The target was primosomal replication protein N: MNQRNHFLVEGHLLITDTVRHTPAGIAMIEGWIIHQSEQGEAGLQRKIDCEMPFVALGEICEKLLKTPSKQNIKCKGFLAARSSKYRQSMVLHITAFEYLN

The starting antibody Fv, with heavy chain (HC) and light chain (LC) each numbered sequentially: VH: DVQLQESGPSLVKPSQTLSLTCSVTGDSITNGSWSWIRKFPGNRLEYMGYVYYDGDTEYNPSLKSRISITRDTSKNQYYLDLNSVTTEDTATYYCANGIGRYWGQGTLVTVSA VL: DIVLTQSPATLSVTPGNSVSLSCRASQSVYQLFHWYQQKSHESPRLLIKYADTLESGIPSRFSGSGSGTDFTLSINSVETEDFGMYFCQQFLLAPSTFGGGTKLEIK

Predicted starting complex, target first:
């Protein structure tokens, strides 16, 4: 049985300048999604202003690296732990994105 | 403005360890990544490795048994150690930031008996 | 390792003429690829990032094109300050590798 793990978030990216590589040698980039929204929760409107860590692997890296600064994008992917050692430290794996206006 | 400068000996004897320092000003070495590249006689460039903002390293496999890149964040410096050098390690050594926008001036290291 | 083959090894040009430099990768690197210039007694200078994006502060006579395995650096109307070495770099797969360089010299 495979549990669902789908995330959708909008924002713009702060990407580190360096392409890293996994142990298998696959290109990997990382950074933060800069997110601002207003959300209803428990009868209250709450301003959300946060920086969400992300990684992206493989071919999608070139497209993300060429994204203009401050370009608002819609990111799709899944959440995973940063490592087996730090299982409570989450990072978004971006698997697809599109520009927003 | 970001500046990098290499320092260390210009002459090293075979079988010794080549040790270089890169001093960084204008940015913290805990931002981004920081690399060592060398240029051999004949204009061949070789990417040696780098240290990431979190302290992890990635090395060229051809050097992995001999290379160590370390840093001292309090001095804003990072270091290259290359063990067991031979005359084939004679090159100009550069430090650079991850994207390669900022480079040191380079330092020629000659390995000779 | 991904091998980058630059051609020609030397390119002689009269200032004012336009030139193109080639870099071919042994396998696709998509656009995870940079171009550098290195003049005599200077450090390398980033010219074109991600195959086709001009680095800030680089004159607009420089441009890059290509994706996958075949890449081109173009210099429109070469100026005397452009003579020197040009290197390509891939960073799709570790270790990152450079081409052997193209020397641009005055004809």
């Amino acid at each position: 049985m495979n549990q669902r793990n789908h995330f959708l978030v909008e924002g713009h990216l702060l990407i580190t300048d360096t392409v890293r590589h996994t142990p298998a040698g696959i290109a990997m980039i990382e950074g933060w999604i800069i997110h601002q929204s207003e959300q209803g929760e428990a009868g209250l409107q709450r301003k959300i202003d946060c920086e969400m860590p992300f990684v992206a692997l493989g071919e999608i890296c070139e497209k993300l690296l060429k994204t203009p600064s401050k370009q608002n994008i819609k990111c799709k992917g899944f959440l995973a732990a940063r490592s087996s050692k730090y299982r409570q430290s989450m990072v978004l794996h971006i698997t697809a994105f599109e520009y927003l206006n | 403005d970001v500046q990098l400068q290499e320092s260390g000996p210009s002459l090293v004897k075979p079988s010794q360890t080549l040790s270089l320092t890169c001093s960084v000003t204008g940015d913290s070495i805990t931002n981004g990544s920081w690399s060592w590249i060398r240029k051999f006689p004949g204009n061949r460039l070789e990417y040696m490795g780098y240290v990431y903002y979190d302290g992890d390293t990635e090395y060229n496999p051809s050097l992995k048994s001999r290379i160590s890149i370390t840093r001292d964040t309090s001095k804003n410096q990072y270091y290259l150690d290359l063990n067991s050098v031979t005359t084939e390690d004679t090159a100009t050594y550069y430090c650079a930031n991850g994207i390669g926008r900022y480079w040191g001036q380079g330092t020629l290291v000659t390995v000779s008996a | 390792d991904i091998v980058l083959t630059q051609s020609p090894a030397t390119l002689s040009v009269t200032p004012g003429n336009s030139v193109s430099l080639s870099c071919r990768a042994s396998q696709s690197v998509y656009q995870l690829f940079h171009w550098y210039q290195q003049k005599s007694h200077e450090s390398p200078r980033l010219l074109i990032k991600y195959a086709d994006t001009l680095e800030s502060g680089i004159p607009s006579r420089f441009s890059g094109s290509g994706s996958g395995t075949d890449f081109t650096l173009s210099i429109n109307s070469v100026e005397t300050e452009d003579f020197g070495m040009y290197f390509c770099q891939q960073f799709l797969l570790a270790p990152s590798t450079f081409g052997g360089g193209t020397k641009l010299e005055i004809k």

All structures and outcomes here were predicted rather than measured, and real binding may differ.

## Mutant 1: HC Y52N

HC Y52N was predicted to make the antibody a looser partner than the starting design, which served as the first reference. The tyrosine, in CDR-H2, had rested against target T18 and R20. The mutant could not be placed reliably on the target, but a small amide probably could not replace the ring's broad surface.

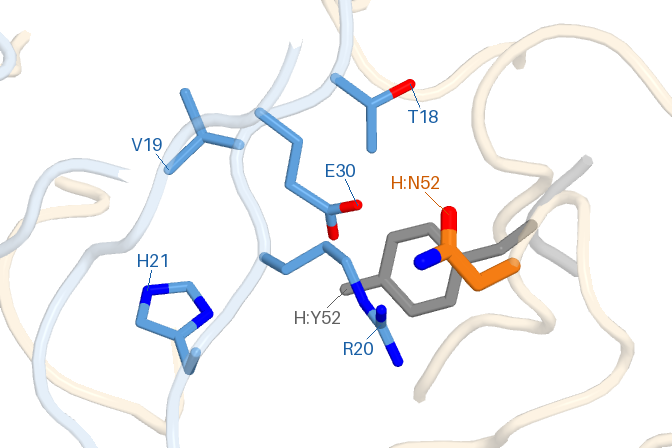
HC Y52N near target T18, R20 and E30, with the old side chain in gray, the new in orange and target residues in blue. These views use one predicted model apiece and draw its polar contacts as dashes; some don't hold up in repeat predictions, and the text doesn't count them.

## Mutant 2: HC Y50R, HC Y53F, LC Y30D

The computed effect of HC Y50R, HC Y53F and LC Y30D on binding was unfavorable. HC Y50 had hydrogen-bonded to the target V19 backbone and HC Y53 to target E30, while LC Y30 lay against target E59 and E62. The mutant's position was uncertain. Lost hydroxyls or an aspartate beside two glutamates could have hurt, but no single mutation could be blamed.

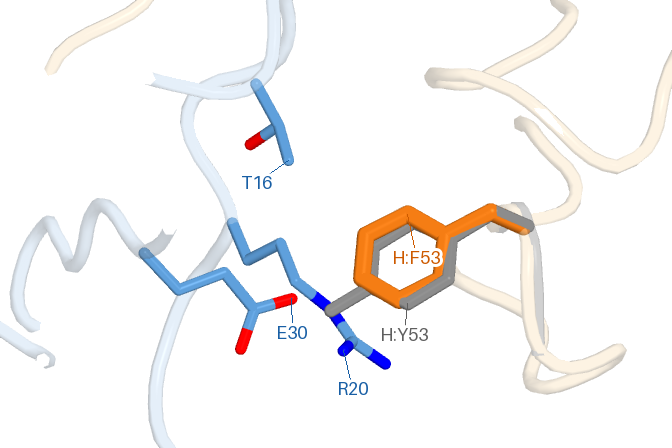
HC Y53F, overlaid on the earlier pose, with target T16, R20 and E30.

## Mutant 3: HC G98L

Between HC G98L and the reference, the predicted binding advantage went to the reference. This CDR-H3 glycine had only grazed target T18, and the leucine mutant gave no dependable model of the complex. The loop may have needed glycine's small size or backbone freedom.

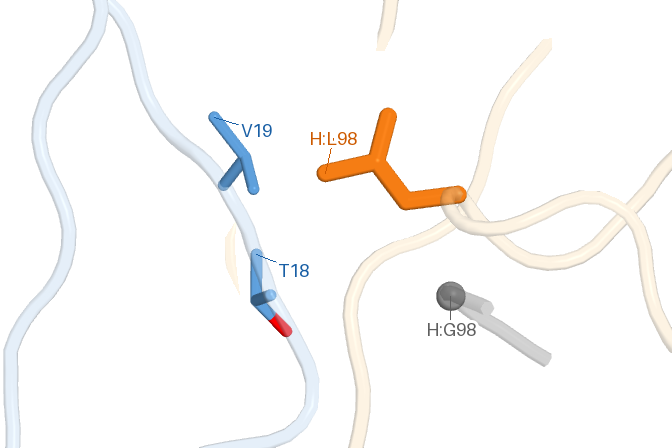
HC G98L with target T18 and V19.

## Mutant 4: LC L32Y

LC L32Y came out worse than the reference in predicted binding. The leucine, in CDR-L1, had leaned on E62 in a target helix. No trustworthy binding geometry emerged, so crowding by the larger, rigid ring remained only a possible explanation.

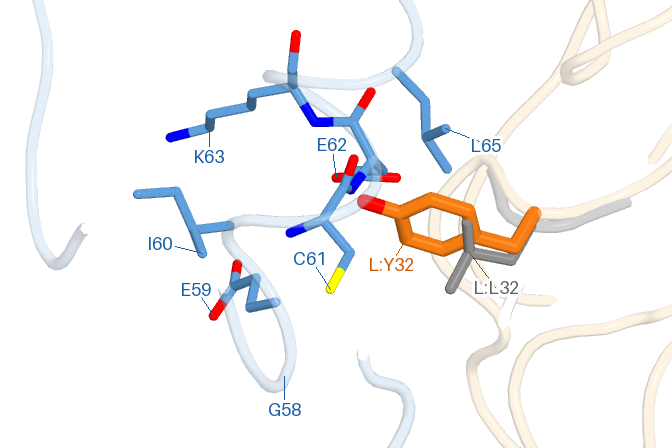
LC L32Y, overlaid on the earlier pose, with target residues including E59, E62 and L65.

## Mutant 5: LC Y30L

Given LC Y30L, the mutant was expected to surpass the reference in binding, and it became the new reference. Leucine touched the same target residues as tyrosine, E59 and E62, so the contacts did not explain the gain. A compact aliphatic group may simply have fitted better against the nonpolar stems of these glutamates.

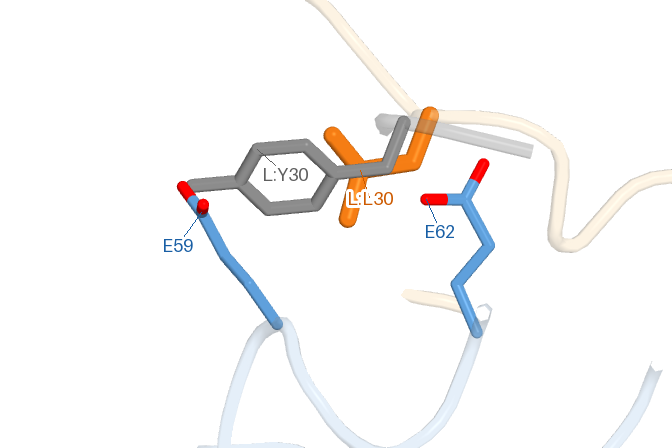
LC Y30L with target E59 and E62.

## Mutant 6: HC D54S, LC L32R, LC D52E

Modelled binding strength with HC D54S, LC L32R and LC D52E was far below that of the reference. HC D54 and LC D52 had formed salt bridges with target R20 and K66, respectively, and LC L32 had contacted target E62. The mutant had no well-defined placement. Removing one charge, lengthening another acid and adding arginine were all possible causes.

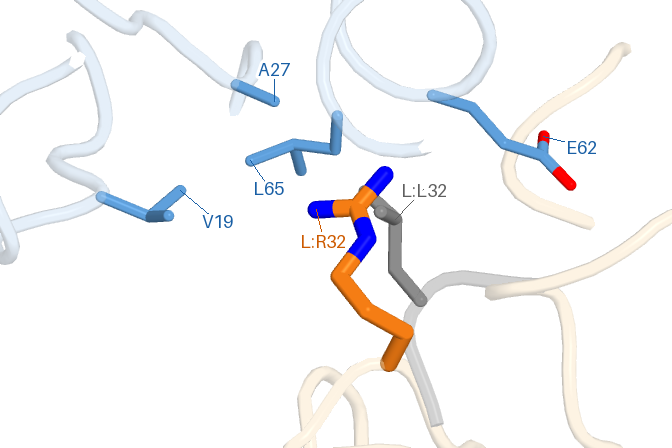
LC L32R with target V19, A27, E62 and L65.

## Mutant 7: HC E58Q

With HC E58Q, the antibody was predicted to be a tighter partner, and the mutation was carried forward. The CDR-H2 glutamate had hydrogen-bonded to both the backbone and side chain of target H21, whereas glutamine only brushed target H21 and T22. HC Y50 took over those bonds and settled against target R20, while LC L92 lost its backbone bond to target H21. The benefit may therefore have come through a neighbor.

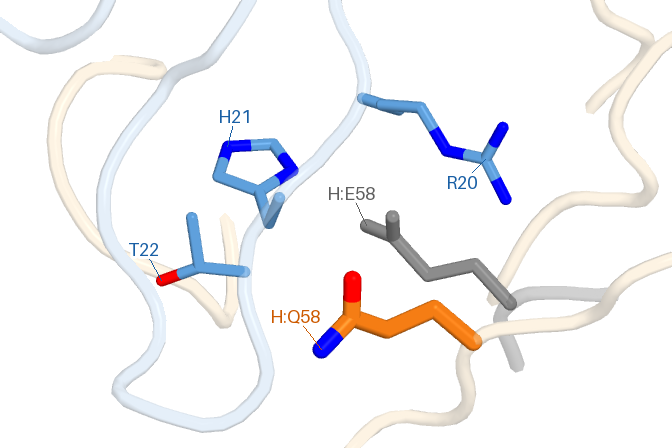
HC E58Q with target R20, H21 and T22.

## Mutant 8: HC Y50M, LC F91Y, LC A94S

HC Y50M, LC F91Y and LC A94S together had an unfavorable predicted effect on binding. Methionine touched target T18, giving up the tyrosine's contact with target R20 and bonds to target H21. In CDR-L3, LC Y91 kept the old contacts and added packing against target H21, but LC S94 lost touch with target G25. HC D54 also came near the like-charged target E30. The individual costs could not be separated.

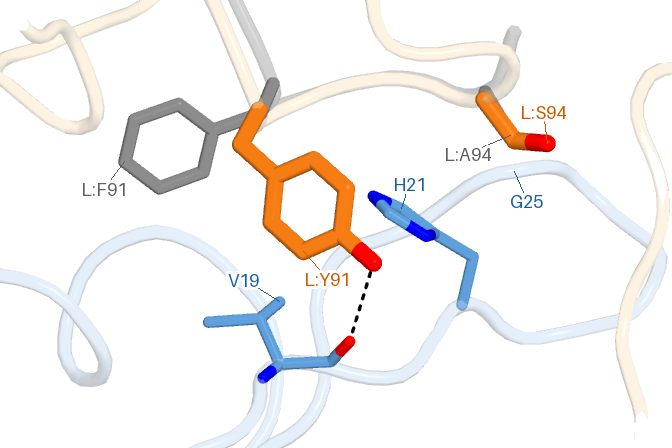
LC F91Y and LC A94S with target V19, H21 and G25.

## Mutant 9: HC Y53M, LC L92R, LC A94S

HC Y53M, LC L92R and LC A94S roughly tied with the reference in computed binding and were not kept. HC M53 touched target T16 instead of bonding to target E30, which HC Y52 picked up. LC R92 and LC S94 preserved the backbone bonds to target A27 and G25, respectively. The tie could have concealed opposing effects.

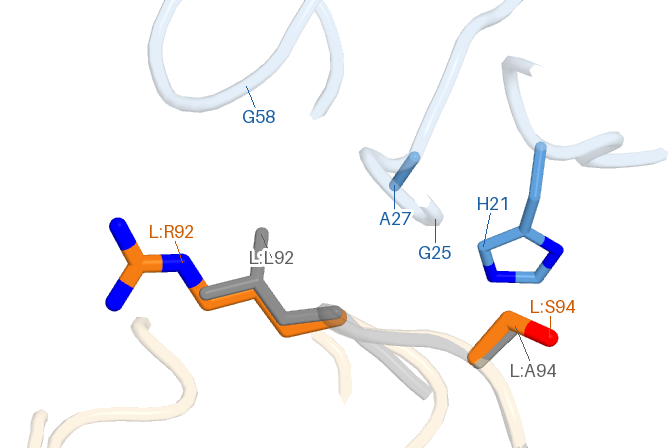
LC L92R and LC A94S with target H21, G25, A27 and G58.

## Mutant 10: LC L92R

On its own, LC L92R was worse than the reference in predicted binding. Arginine formed a salt bridge with target E59, but the backbone bond to target A27 disappeared. HC Y50 also lost its contact with target R20 and its bond to the target H21 side chain. The new charge pair apparently did not repay those losses.

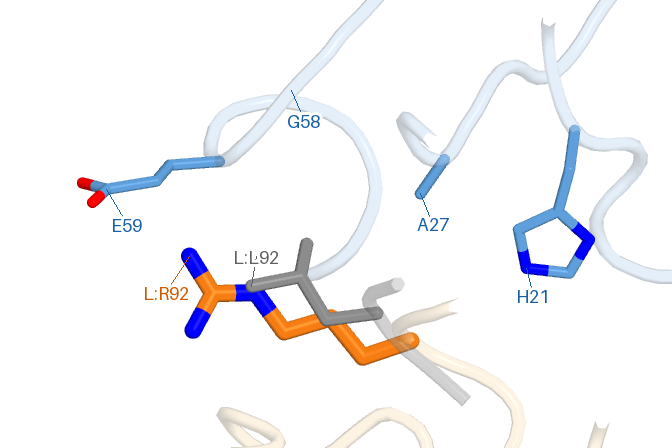
LC L92R with target H21, A27, G58 and E59.

## Mutant 11: HC G98Y, LC L30Y, LC L32Y

Given HC G98Y, LC L30Y and LC L32Y, the mutant was expected to fall far short of the reference in binding. Tyrosines replaced the glycine near target T18 and both leucines along target E59 and E62, and no credible arrangement of the complex was found. This agreed with the single mutants, which had favored the smaller residue at each position.

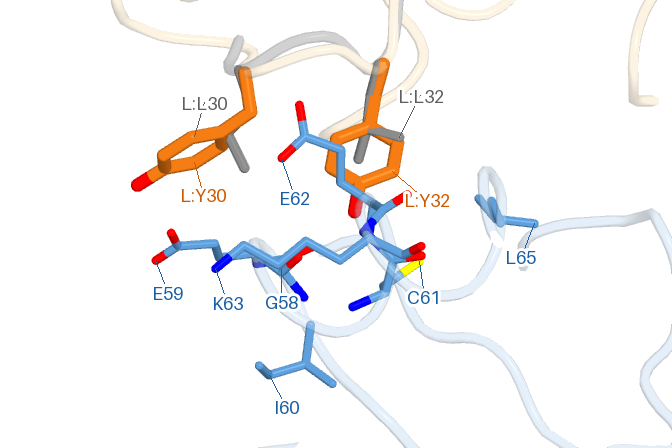
LC L32Y and LC L30Y, overlaid on the earlier pose, with target residues including E59, E62 and L65.

## Mutant 12: HC Y50F

Predicted binding strength for HC Y50F was far lower than for the reference. Phenylalanine still lay against target R20 and also touched target T18, but without a hydroxyl it lost both hydrogen bonds to target H21. The backbone bond between LC L92 and target A27 went too. Since only the hydroxyl had been removed, that group appeared to anchor the surrounding interface.

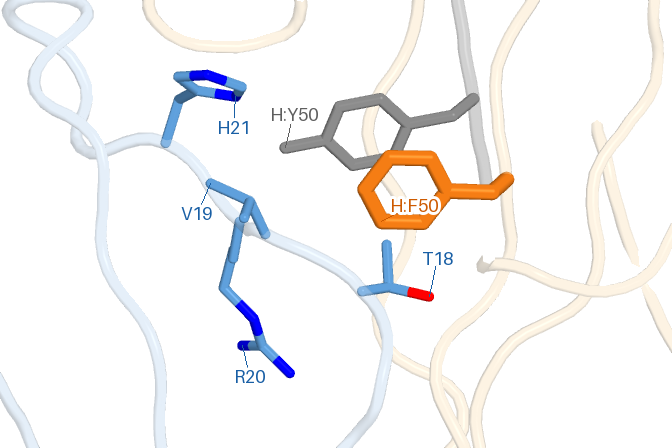
HC Y50F with target T18, V19, R20 and H21.

## Mutant 13: HC Y52W, LC Q31G, LC T53V

HC Y52W, LC Q31G and LC T53V were predicted to yield a tighter partner, and all three entered the reference. Tryptophan gave up a bond to the target T18 backbone but covered target T16, T18, V19 and R20 and hydrogen-bonded to target E30. LC G31 kept the backbone bond to target E62 while losing glutamine's bond to target K66. LC V53, in CDR-L2, packed against that lysine, which threonine had hardly reached.

Elsewhere, HC R101 gained a salt bridge with target D17, and LC Y50 gained hydrogen bonds to target D17 and K66. The broader ring was a plausible contributor, but the credit belonged to the set.

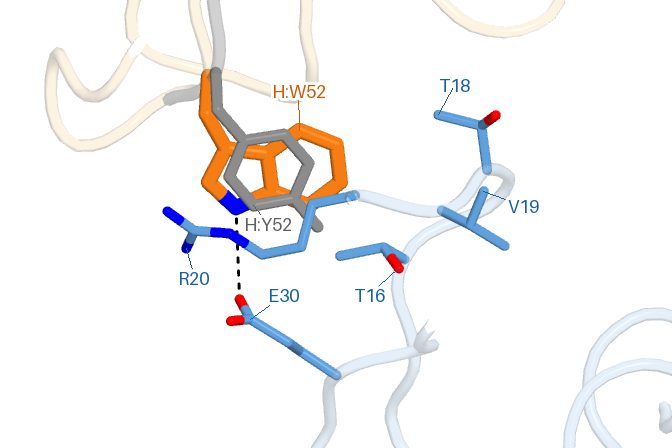
HC Y52W with target T16, T18, V19, R20 and E30.

## Mutant 14: HC G98A

The computed effect of HC G98A on binding was strongly unfavorable. Like glycine, alanine scarcely met target T18, yet the bonds from HC W52 to target E30 and from LC Y50 to the target D17 backbone vanished. Since even a methyl group was costly, glycine probably allowed a loop shape or close fit that side chains disturbed.

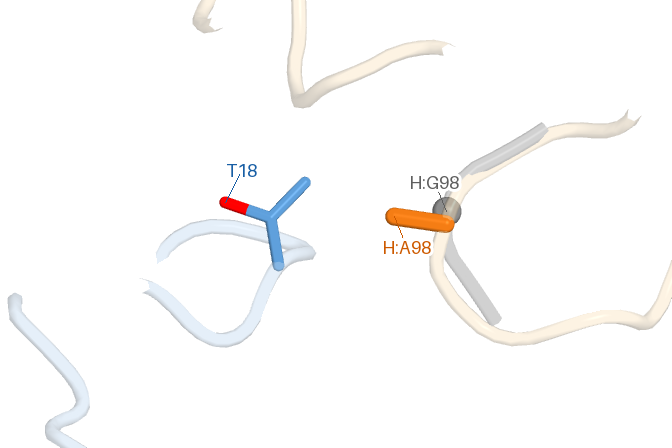
HC G98A with target T18.

## Mutant 15: HC Y53M

HC Y53M alone held the predicted binding advantage over the reference and was kept. Methionine retained the contact with target T16 but dropped the hydrogen bond to target E30. That bond may have been dispensable with HC W52 already engaging the glutamate, though the contacts did not explain the gain. In mutant 9, the accompanying mutations or different background might have masked a benefit.

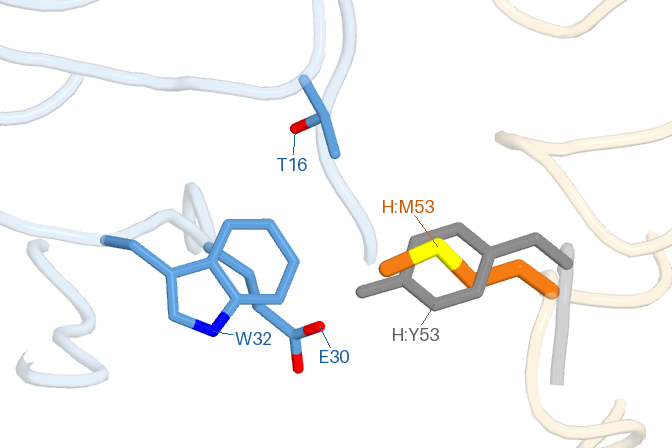
HC Y53M with target T16, E30 and W32.

## Mutant 16: LC D52N

LC D52N was about equivalent to the reference in predicted binding, so the aspartate stayed. Its salt bridge with target K66 became a hydrogen bond, suggesting that a neutral acceptor served this lysine about as well as a charge.

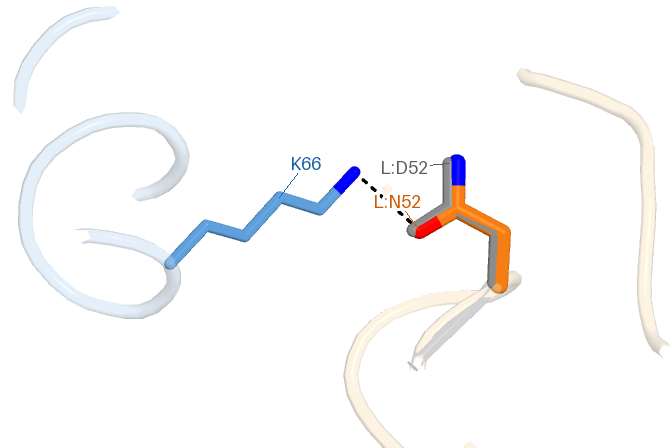
LC D52N with target K66.

## Mutant 17: LC G31R

Given LC G31R, binding was expected to fall well short of the reference. Arginine kept the backbone bond to target E62 and added packing there, but brought its positive charge close to target K66. LC F91 also lost contact with target L65. Repulsion probably outweighed the extra packing.

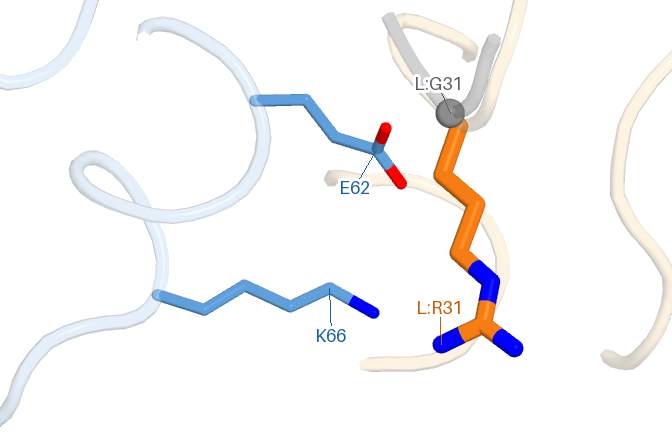
LC G31R with target E62 and K66.

## What the predictions favored

The best design was mutant 15, carrying HC Y52W, HC Y53M, HC E58Q, LC Y30L, LC Q31G and LC T53V. It had a confidently modelled interface and far better predicted binding than the starting design.

Its sequence was: VH: DVQLQESGPSLVKPSQTLSLTCSVTGDSITNGSWSWIRKFPGNRLEYMGYVWMDGDTQYNPSLKSRISITRDTSKNQYYLDLNSVTTEDTATYYCANGIGRYWGQGTLVTVSA VL: DIVLTQSPATLSVTPGNSVSLSCRASQSVLGLFHWYQQKSHESPRLLIKYADVLESGIPSRFSGSGSGTDFTLSINSVETEDFGMYFCQQFLLAPSTFGGGTKLEIK

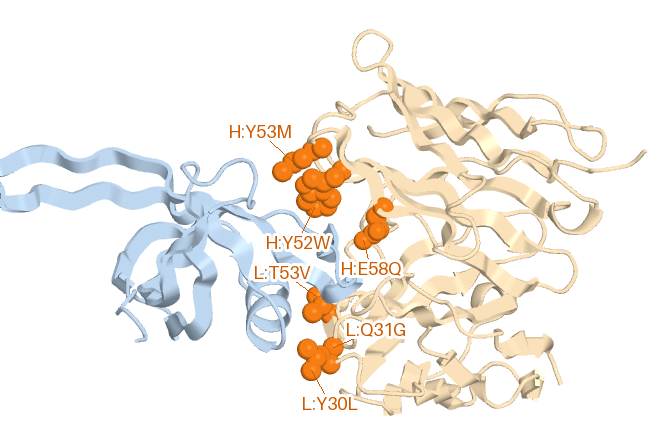
The final complex, with the target in pale blue, the binder in pale orange and side chains differing from the start as orange spheres.

Along target T16 to H21, the predictions favored tyrosine at HC 50, with its hydroxyl bonded to target H21, and a large aromatic at HC 52. Methionine suited HC 53, and neutral glutamine suited HC 58. HC D54 and HC D56 paired with target R20, and HC R101 with target D17, although these charges were never tested singly. In CDR-L3, LC F91 lay against target V19 and L65, while LC L92 and LC A94 made backbone bonds to target A27 and G25.

Against the target helix carrying E59, E62 and K66, the predictions favored leucines at LC 30 and LC 32 and a hydrogen-bond acceptor, charged or neutral, at LC 52. Glycine at LC 31 and valine at LC 53 were supported as part of a set. The changes to avoid were a side chain at HC 98, loss of the HC Y50 hydroxyl, a small polar residue at HC 52, tyrosine at LC 30 or LC 32, and arginine at LC 31 or LC 92.